The starting design is a 64-residue minibinder with two helices, set against a bacterial DUF374 domain-containing protein.

Target sequence: MMTERQWQWVGLLGSWIIRLIFSTARIRCEGPPLERLRMLNRRGQFIAAIWHSRILIFSHLYRGWKASILVSRSDDGEIIARILQRQGFETVRGSTNKGGRQALALLIRKIREGGSAVMIPDGPQGPRCRVQPGIILLAQKTGVPIYPMSYSARHAKIFSSWDRFMLPRPFTECCVVYGDPIRVPADADENVRADYRRRLEDALCAITLKADRYFGRVTDGCHD

Starting binder sequence: MDREERRRRFRYNLEIIELFAREIAKLIEELDDNDDDRIFREFLKAAYEILEEFIKAFRRYLKQ

A model of the two together, with the target as the first chain:
Amino acid sequence: MMTERQWQWVGLLGSWIIRLIFSTARIRCEGPPLERLRMLNRRGQFIAAIWHSRILIFSHLYRGWKASILVSRSDDGEIIARILQRQGFETVRGSTNKGGRQALALLIRKIREGGSAVMIPDGPQGPRCRVQPGIILLAQKTGVPIYPMSYSARHAKIFSSWDRFMLPRPFTECCVVYGDPIRVPADADENVRADYRRRLEDALCAITLKADRYFGRVTDGCHD
Amino acid sequence: MDREERRRRFRYNLEIIELFAREIAKLIEELDDNDDDRIFREFLKAAYEILEEFIKAFRRYLKQ
């Protein structure tokens, strides 16, 4: 398997490439002004919700935030963890999908200690653009709002992977779109939670479409 | 910053990017085509492709 030296290379090189991409990019932000300012200044506690395909720019924009993010224990997850750690995030390693209760409990604890979290609601295995229930439960149990966010780029490579991962090209323009915060009621039953899951899914799809349309991108859309 | 200073910075950064691209290419050639190194080799290949995109973009700018 990979050596520790190889893992260190992954973290160093990956974080450096992310810095190259976004230091040469022109980045525009859209969305409610107060929410943009709160997010950019990291004021208060929140759960950032980001599609797996659209995470890359936020690893750069929120360097040093020290938010907690759940990453699978796979080798692909280790690549992500090594890069995110150099970006200043706190990675929480766990069995996604199968050990989710333990991973969710750890995220709840981190938020209760005063932190924030990043959740990738359609990861790690999709299906693409479908919100899994864990983020709704996290928000319900902590009382912390979910902030949907997405972005697009004028020129990007779109991988043919299950998630259609977006990799901006050098010197491109990027558009970041923030949505309105979503608060899940503490007393929500299963039906109410299902409604909030759908609301978050619709919000994420809408802001992703808005970002793509800023550059005239035609996507198959997460919604419909 | 004036145009000549910007061009000097691009040329300097281009040299750094070219150095890393050469070192990554060497590392890819040193890795065996086996399952133990597959993930790392694929990561390095992706990184190399990205750096080549930067090299092309910087060279295009400097030719103008």

All structures and effects described here come from a structure prediction model, and real binding may differ.

The binder lies along a largely hydrophobic target helix. From its first helix, Ile17 and Phe20 rest on the target's Trp16, and Ile24 on Leu13. Its second helix runs the length of the site. At one end, binder Ile39, Phe40 and Phe43 cover a patch that includes the target's Met2, Val10 and Ile79. In the middle, binder Ile50 and Leu51 meet the target's Ile17 and Trp16, respectively. At the far end, binder Phe54, Ala57 and Phe58 lie by the target loop bearing Pro170 and Phe171. Binder Glu49 and Glu53 form salt bridges with the target's Lys157 and Arg169.

Each variant makes one replacement in the parent, the best design so far, and is compared with it. Replacements are always in the binder.

The first variant, p.Phe58Tyr, has a much higher predicted affinity than the starting design. Near the end of the second helix, the old and new rings both lie against the target's Phe171. Tyrosine keeps the aromatic surface and adds a hydroxyl that can face water or form a hydrogen bond, but the unchanged contact does not explain so large a gain. This variant becomes the parent.

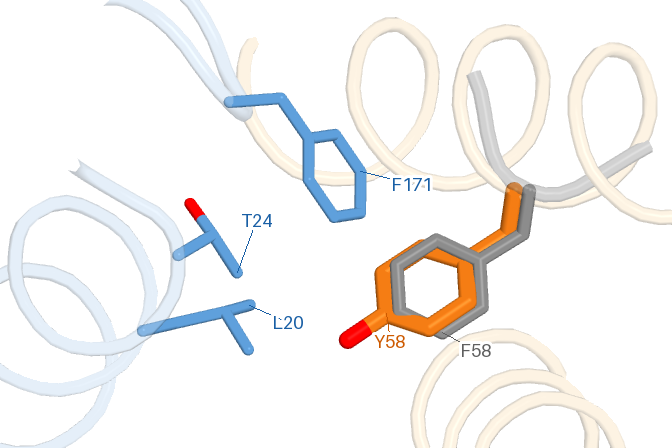
The p.Phe58Tyr replacement beside target Leu20, Thr24 and Phe171, with the old side chain in gray, the new one in orange and target residues in blue. Only one of the repeated predictions is pictured each time, with dashes for its possible hydrogen bonds; some don't hold up in repeat predictions, and the text doesn't count them.

With p.Ile50Phe, predicted affinity is much lower. In the middle of the second helix, isoleucine touches the target's Ile17 and Leu167; phenylalanine keeps both and reaches Ile21 as well. Elsewhere, binder Tyr61 meets the target's Phe171, while binder Glu53 leaves Pro170. The rigid ring may be too bulky for this spot, shifting the helix as it makes room, so touching more of the target need not mean fitting it better. Ile50 stays.

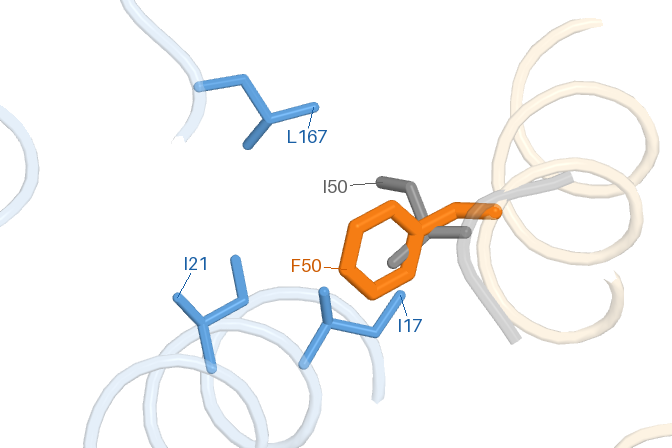
Position 50 in p.Ile50Phe, with target Ile17, Ile21 and Leu167.

The replacement p.Phe54Ile leaves predicted affinity about the same. One turn further along the helix, the smaller side chain still meets the target's Leu20, Ile21 and Pro170, though no longer Thr24. Binder Phe10 picks up Thr24, Leu51 reaches the target's Ile17, and Tyr58 reaches Pro170. Against that, binder Ile50 loses the target's Ile17, and Glu53 loses both Pro170 and its salt bridge to Arg169. The gains and losses appear to cancel in this parent, which keeps Phe54.

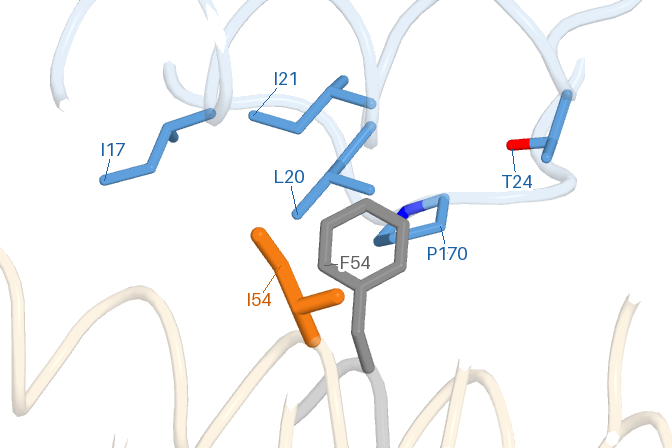
Position 54 in p.Phe54Ile, among target Ile17, Leu20, Ile21, Thr24 and Pro170.

Predicted affinity is far lower for p.Ile24Leu. Both isomers touch the target's Leu13 from the first helix, and the only other difference is that binder Phe54 slips off the target's Thr24, which hardly accounts for the drop. Isoleucine branches closer to the backbone than leucine, and that shape may matter to how the binder's helices sit together on the target. The parent is retained.

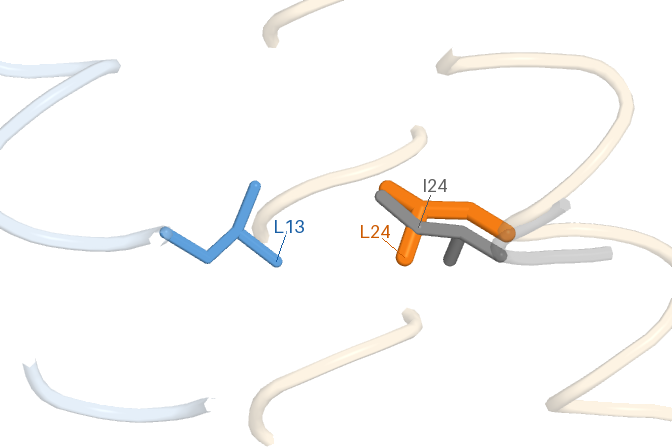
The p.Ile24Leu replacement next to target Leu13.

Next comes p.Leu27Met, and predicted affinity is higher. Leu27, toward the end of the first helix, has no consistent contact with the target, whereas methionine lies against the target's Trp9. Its longer, flexible side chain probably bridges a gap that leucine cannot, and its sulfur is well suited to an aromatic ring. Met27 joins Tyr58 in the parent.

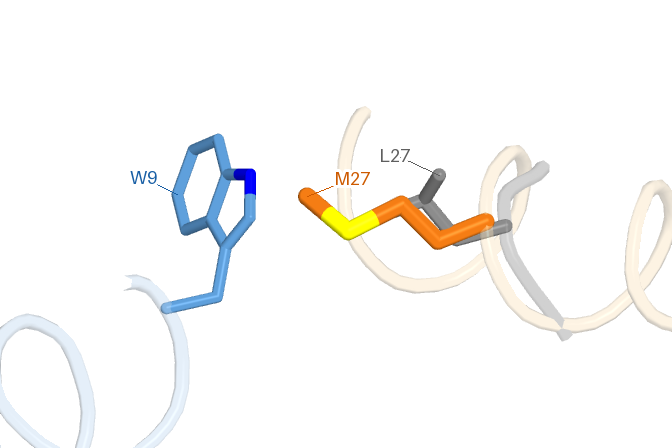
Position 27 in p.Leu27Met, with target Trp9.

For p.Ile39Met, the model shows essentially no change in affinity. Early in the second helix, methionine touches the same target residues as isoleucine: Met2, Asp75 and Ile79. Extra reach finds no new partner here, and either hydrophobic shape seems adequate. Ile39 is kept.

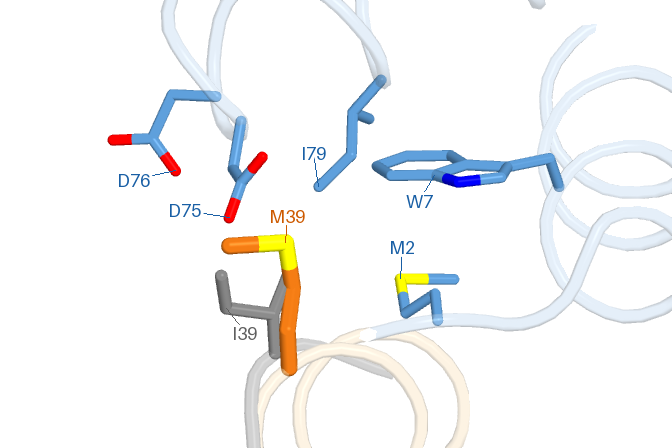
The p.Ile39Met replacement among target Met2, Trp7, Asp75, Asp76 and Ile79.

The charge reversal p.Asp37Lys gives a much lower predicted affinity. Asp37 only grazes the target's Gln6, and with lysine the model cannot place the binder reliably, so there are no new contacts to interpret. Aspartate often stabilizes the beginning of a helix, where a positive charge is less favorable, and the effect may therefore arise within the binder. The replacement is dropped.

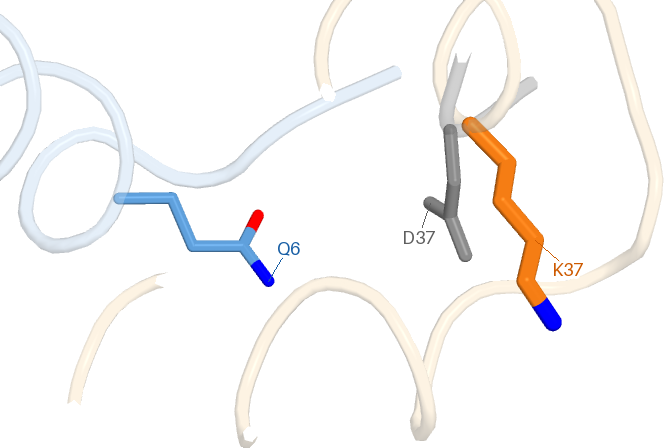
Position 37 in p.Asp37Lys, near target Gln6.

In the p.Leu51Phe variant, predicted affinity is higher. Leucine touches the target's Trp16, while phenylalanine instead spans Leu13, Ile17 and Leu20, a hydrophobic strip along one face of the target helix. The surroundings adjust: binder Ile16 takes over from binder Ile17 on Trp16, Asn13 meets the target's Leu20, Phe10 takes over from Phe54 on Thr24, and Glu53 leaves Pro170. A broad ring probably covers this strip better than leucine can, even though the same ring fares poorly next door at position 50. Phe51 is carried forward with Met27 and Tyr58.

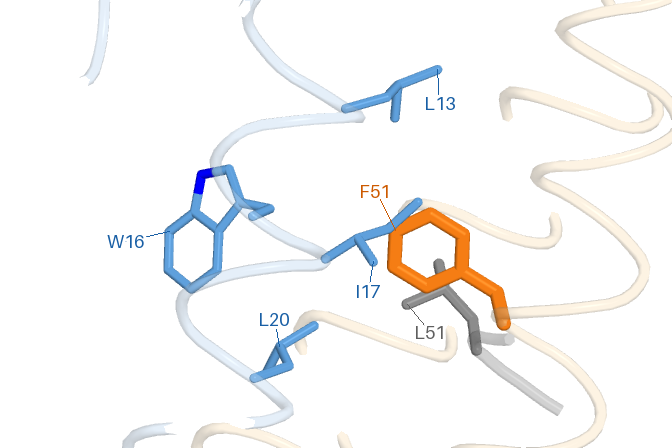
The p.Leu51Phe replacement with target Leu13, Trp16, Ile17 and Leu20.

When p.Phe54Ile is made in this new parent, predicted affinity is lower. Phe54 now touches the target's Ile17, Leu20, Ile21 and Pro170, and isoleucine holds only Leu20 and Pro170. Earlier, neighbors made new contacts that seemed to offset the smaller side chain; this time none do. The cost of a replacement evidently depends on the packing around it, which makes it worth testing again after the parent changes. Phe54 remains.

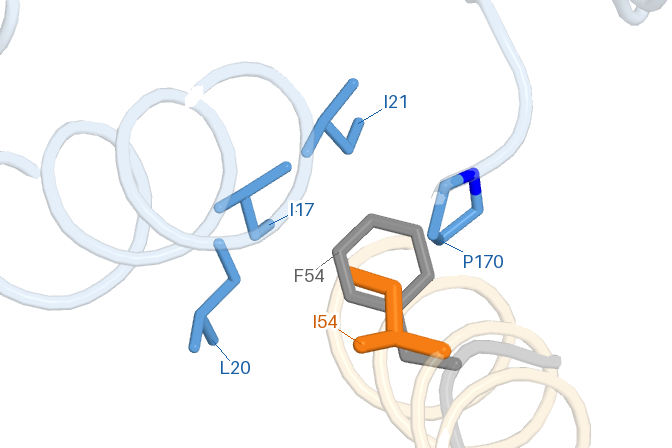
Position 54 in p.Phe54Ile, with target Ile17, Leu20, Ile21 and Pro170.

Repeating p.Asp37Lys in the current parent yields a far lower predicted affinity. Lysine brushes the target's Met1 where aspartate brushed Gln6, and binder Ile39 loses the target's Met2. These are small changes for such a penalty. Together with the earlier result, they suggest that the charge or structural role of Asp37 matters more than its direct contact. It stays in place.

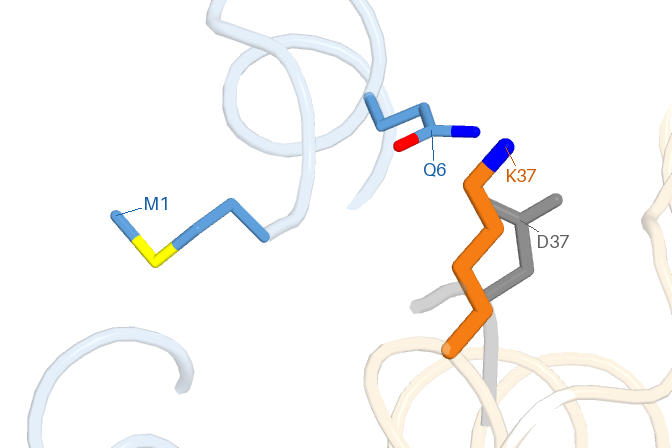
The p.Asp37Lys replacement near target Met1 and Gln6.

Predicted affinity holds about level with p.Ala46Leu. Alanine, in the second helix, makes no lasting contact with the target, while leucine reaches the target's Phe159. There appears to be room for the larger group, but this added hydrophobic contact brings no clear benefit, and the parent keeps Ala46.

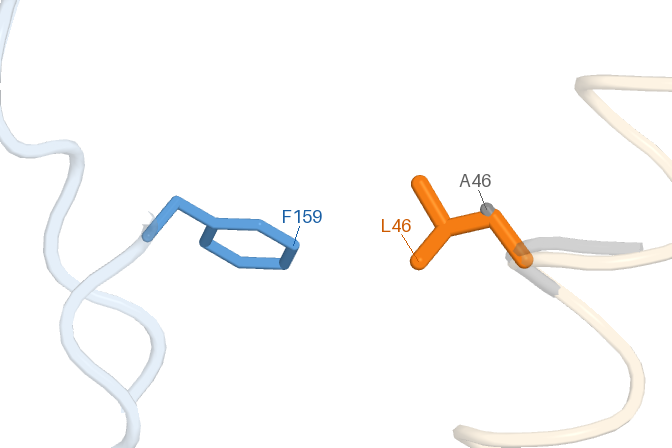
Position 46 in p.Ala46Leu, with target Phe159.

The variant p.Phe40Val has a lower predicted affinity. Phenylalanine covers Met2, Gln6, Trp9 and Val10 near the target's N terminus; valine touches only Met2 and Trp7. The pose shifts too. Binder Ile39 trades the target's Met2 for Asp76, Phe43 trades Leu13 for Ile83, Phe51 gains Trp16, and Phe54 loses the target's Ile17. The large ring likely anchors this end of the helix in a way that valine is too short to match. Phe40 is retained.

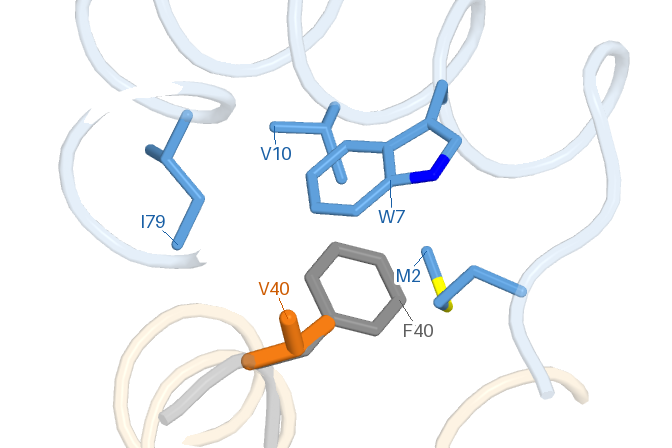
The p.Phe40Val replacement with target Met2, Trp7, Val10 and Ile79, the old binder being superimposed on the new pose.

With p.Phe10Leu, predicted affinity is much like the parent's. Early in the first helix, leucine gives up the target's Thr24 but still rests on Phe171. A medium-sized hydrophobic side chain seems sufficient at this edge of the site. The parent is unchanged.

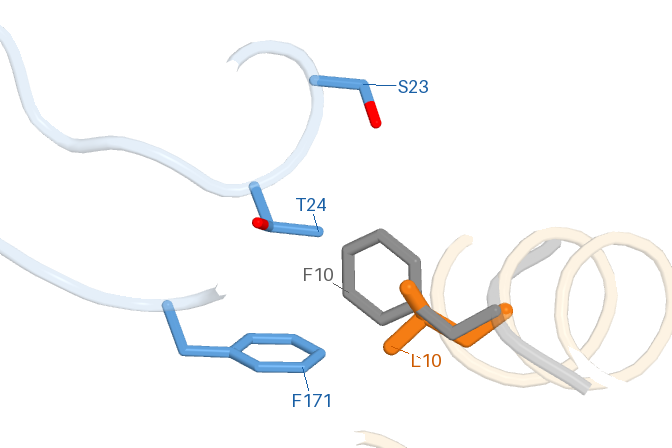
Position 10 in p.Phe10Leu, beside target Ser23, Thr24 and Phe171.

The p.Ala57Gly variant comes out with a far lower predicted affinity. Alanine's methyl group sits against the target's Pro170, while glycine makes only glancing contact with Phe171. Binder Tyr58 also loses Pro170 and a hydrogen bond that it makes in this parent to the backbone of the target's Leu20, and binder Asn13 leaves Leu20. Glycine both removes a close contact and makes a helix more flexible, so it may loosen this whole end of the interface. Ala57 stays.

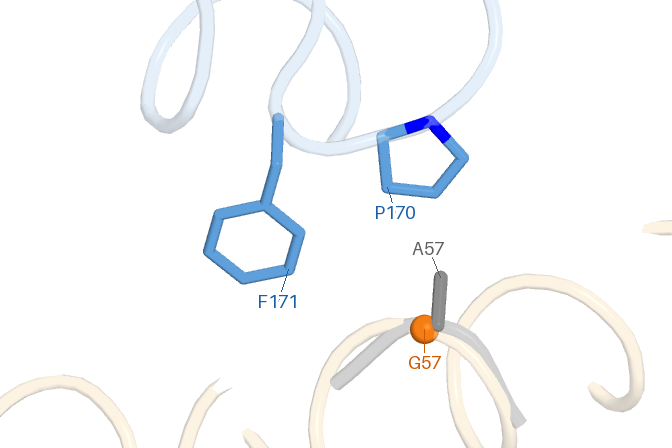
The p.Ala57Gly replacement by target Pro170 and Phe171.

For p.Tyr58Ile, predicted affinity is roughly unchanged. Tyrosine has the hydrogen bond to the target's Leu20 backbone and touches Thr24, Pro170 and Phe171; isoleucine keeps only Phe171. Meanwhile, binder Phe10 gains the target's Ser23, binder Asn13 and Ile17 settle on Trp16, Asn13 leaves Leu20, and Phe54 leaves the target's Ile17. Repacking may compensate, but the result cautions against crediting the hydrogen bond alone for tyrosine's earlier advantage over phenylalanine. Tyr58 is kept.

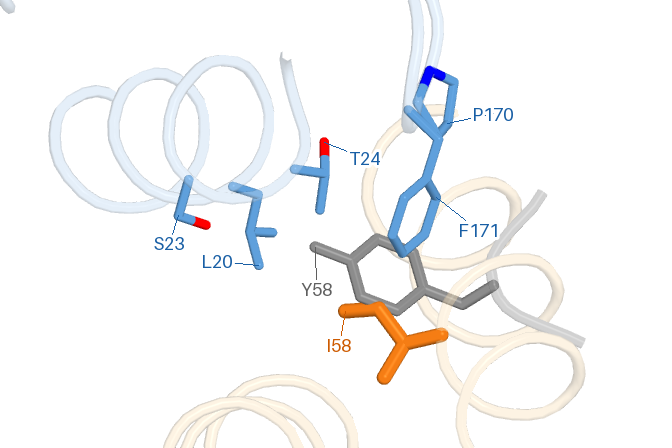
Position 58 in p.Tyr58Ile, with target Leu20, Ser23, Thr24, Pro170 and Phe171.

The best design overall combines p.Leu27Met, p.Leu51Phe and p.Phe58Tyr. Its interface is modelled with confidence, and its predicted affinity is much higher than that of the starting design.

Final binder sequence: MDREERRRRFRYNLEIIELFAREIAKMIEELDDNDDDRIFREFLKAAYEIFEEFIKAYRRYLKQ

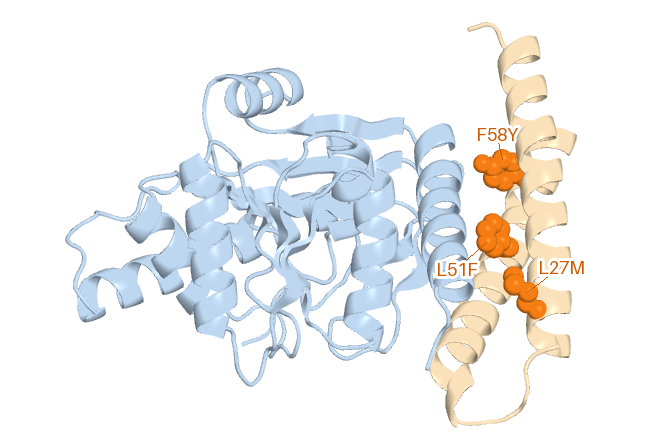
The whole final complex, with the target in pale blue, the binder in pale orange and the side chains that differ from the start as orange spheres.

For this target, the predictions favor a binder that covers the hydrophobic helix from Trp9 to Ile21 and sits closely against the loop at Pro170 and Phe171. Large aromatic side chains carry much of the interface: binder Phe40 on the target's N-terminal patch, Phe51 on the strip of Leu13, Ile17 and Leu20, and, alongside Phe51, Phe54 reaching to Pro170. Binder Phe20 and Phe43 also make broad contacts, though neither is varied here. Methionine at binder position 27 reaches the target's Trp9, and position 58 does well with tyrosine, or with isoleucine in the final background. Binder positions 10, 39 and 46 tolerate the hydrophobic alternatives tried, without gain.

The predictions also favor keeping isoleucine at binder positions 24 and 50, alanine at 57 and aspartate at 37. The changes to avoid are shrinking the rings at 40 or, once Phe51 is present, at 54, and placing leucine at 24, phenylalanine at 50, glycine at 57 or lysine at 37.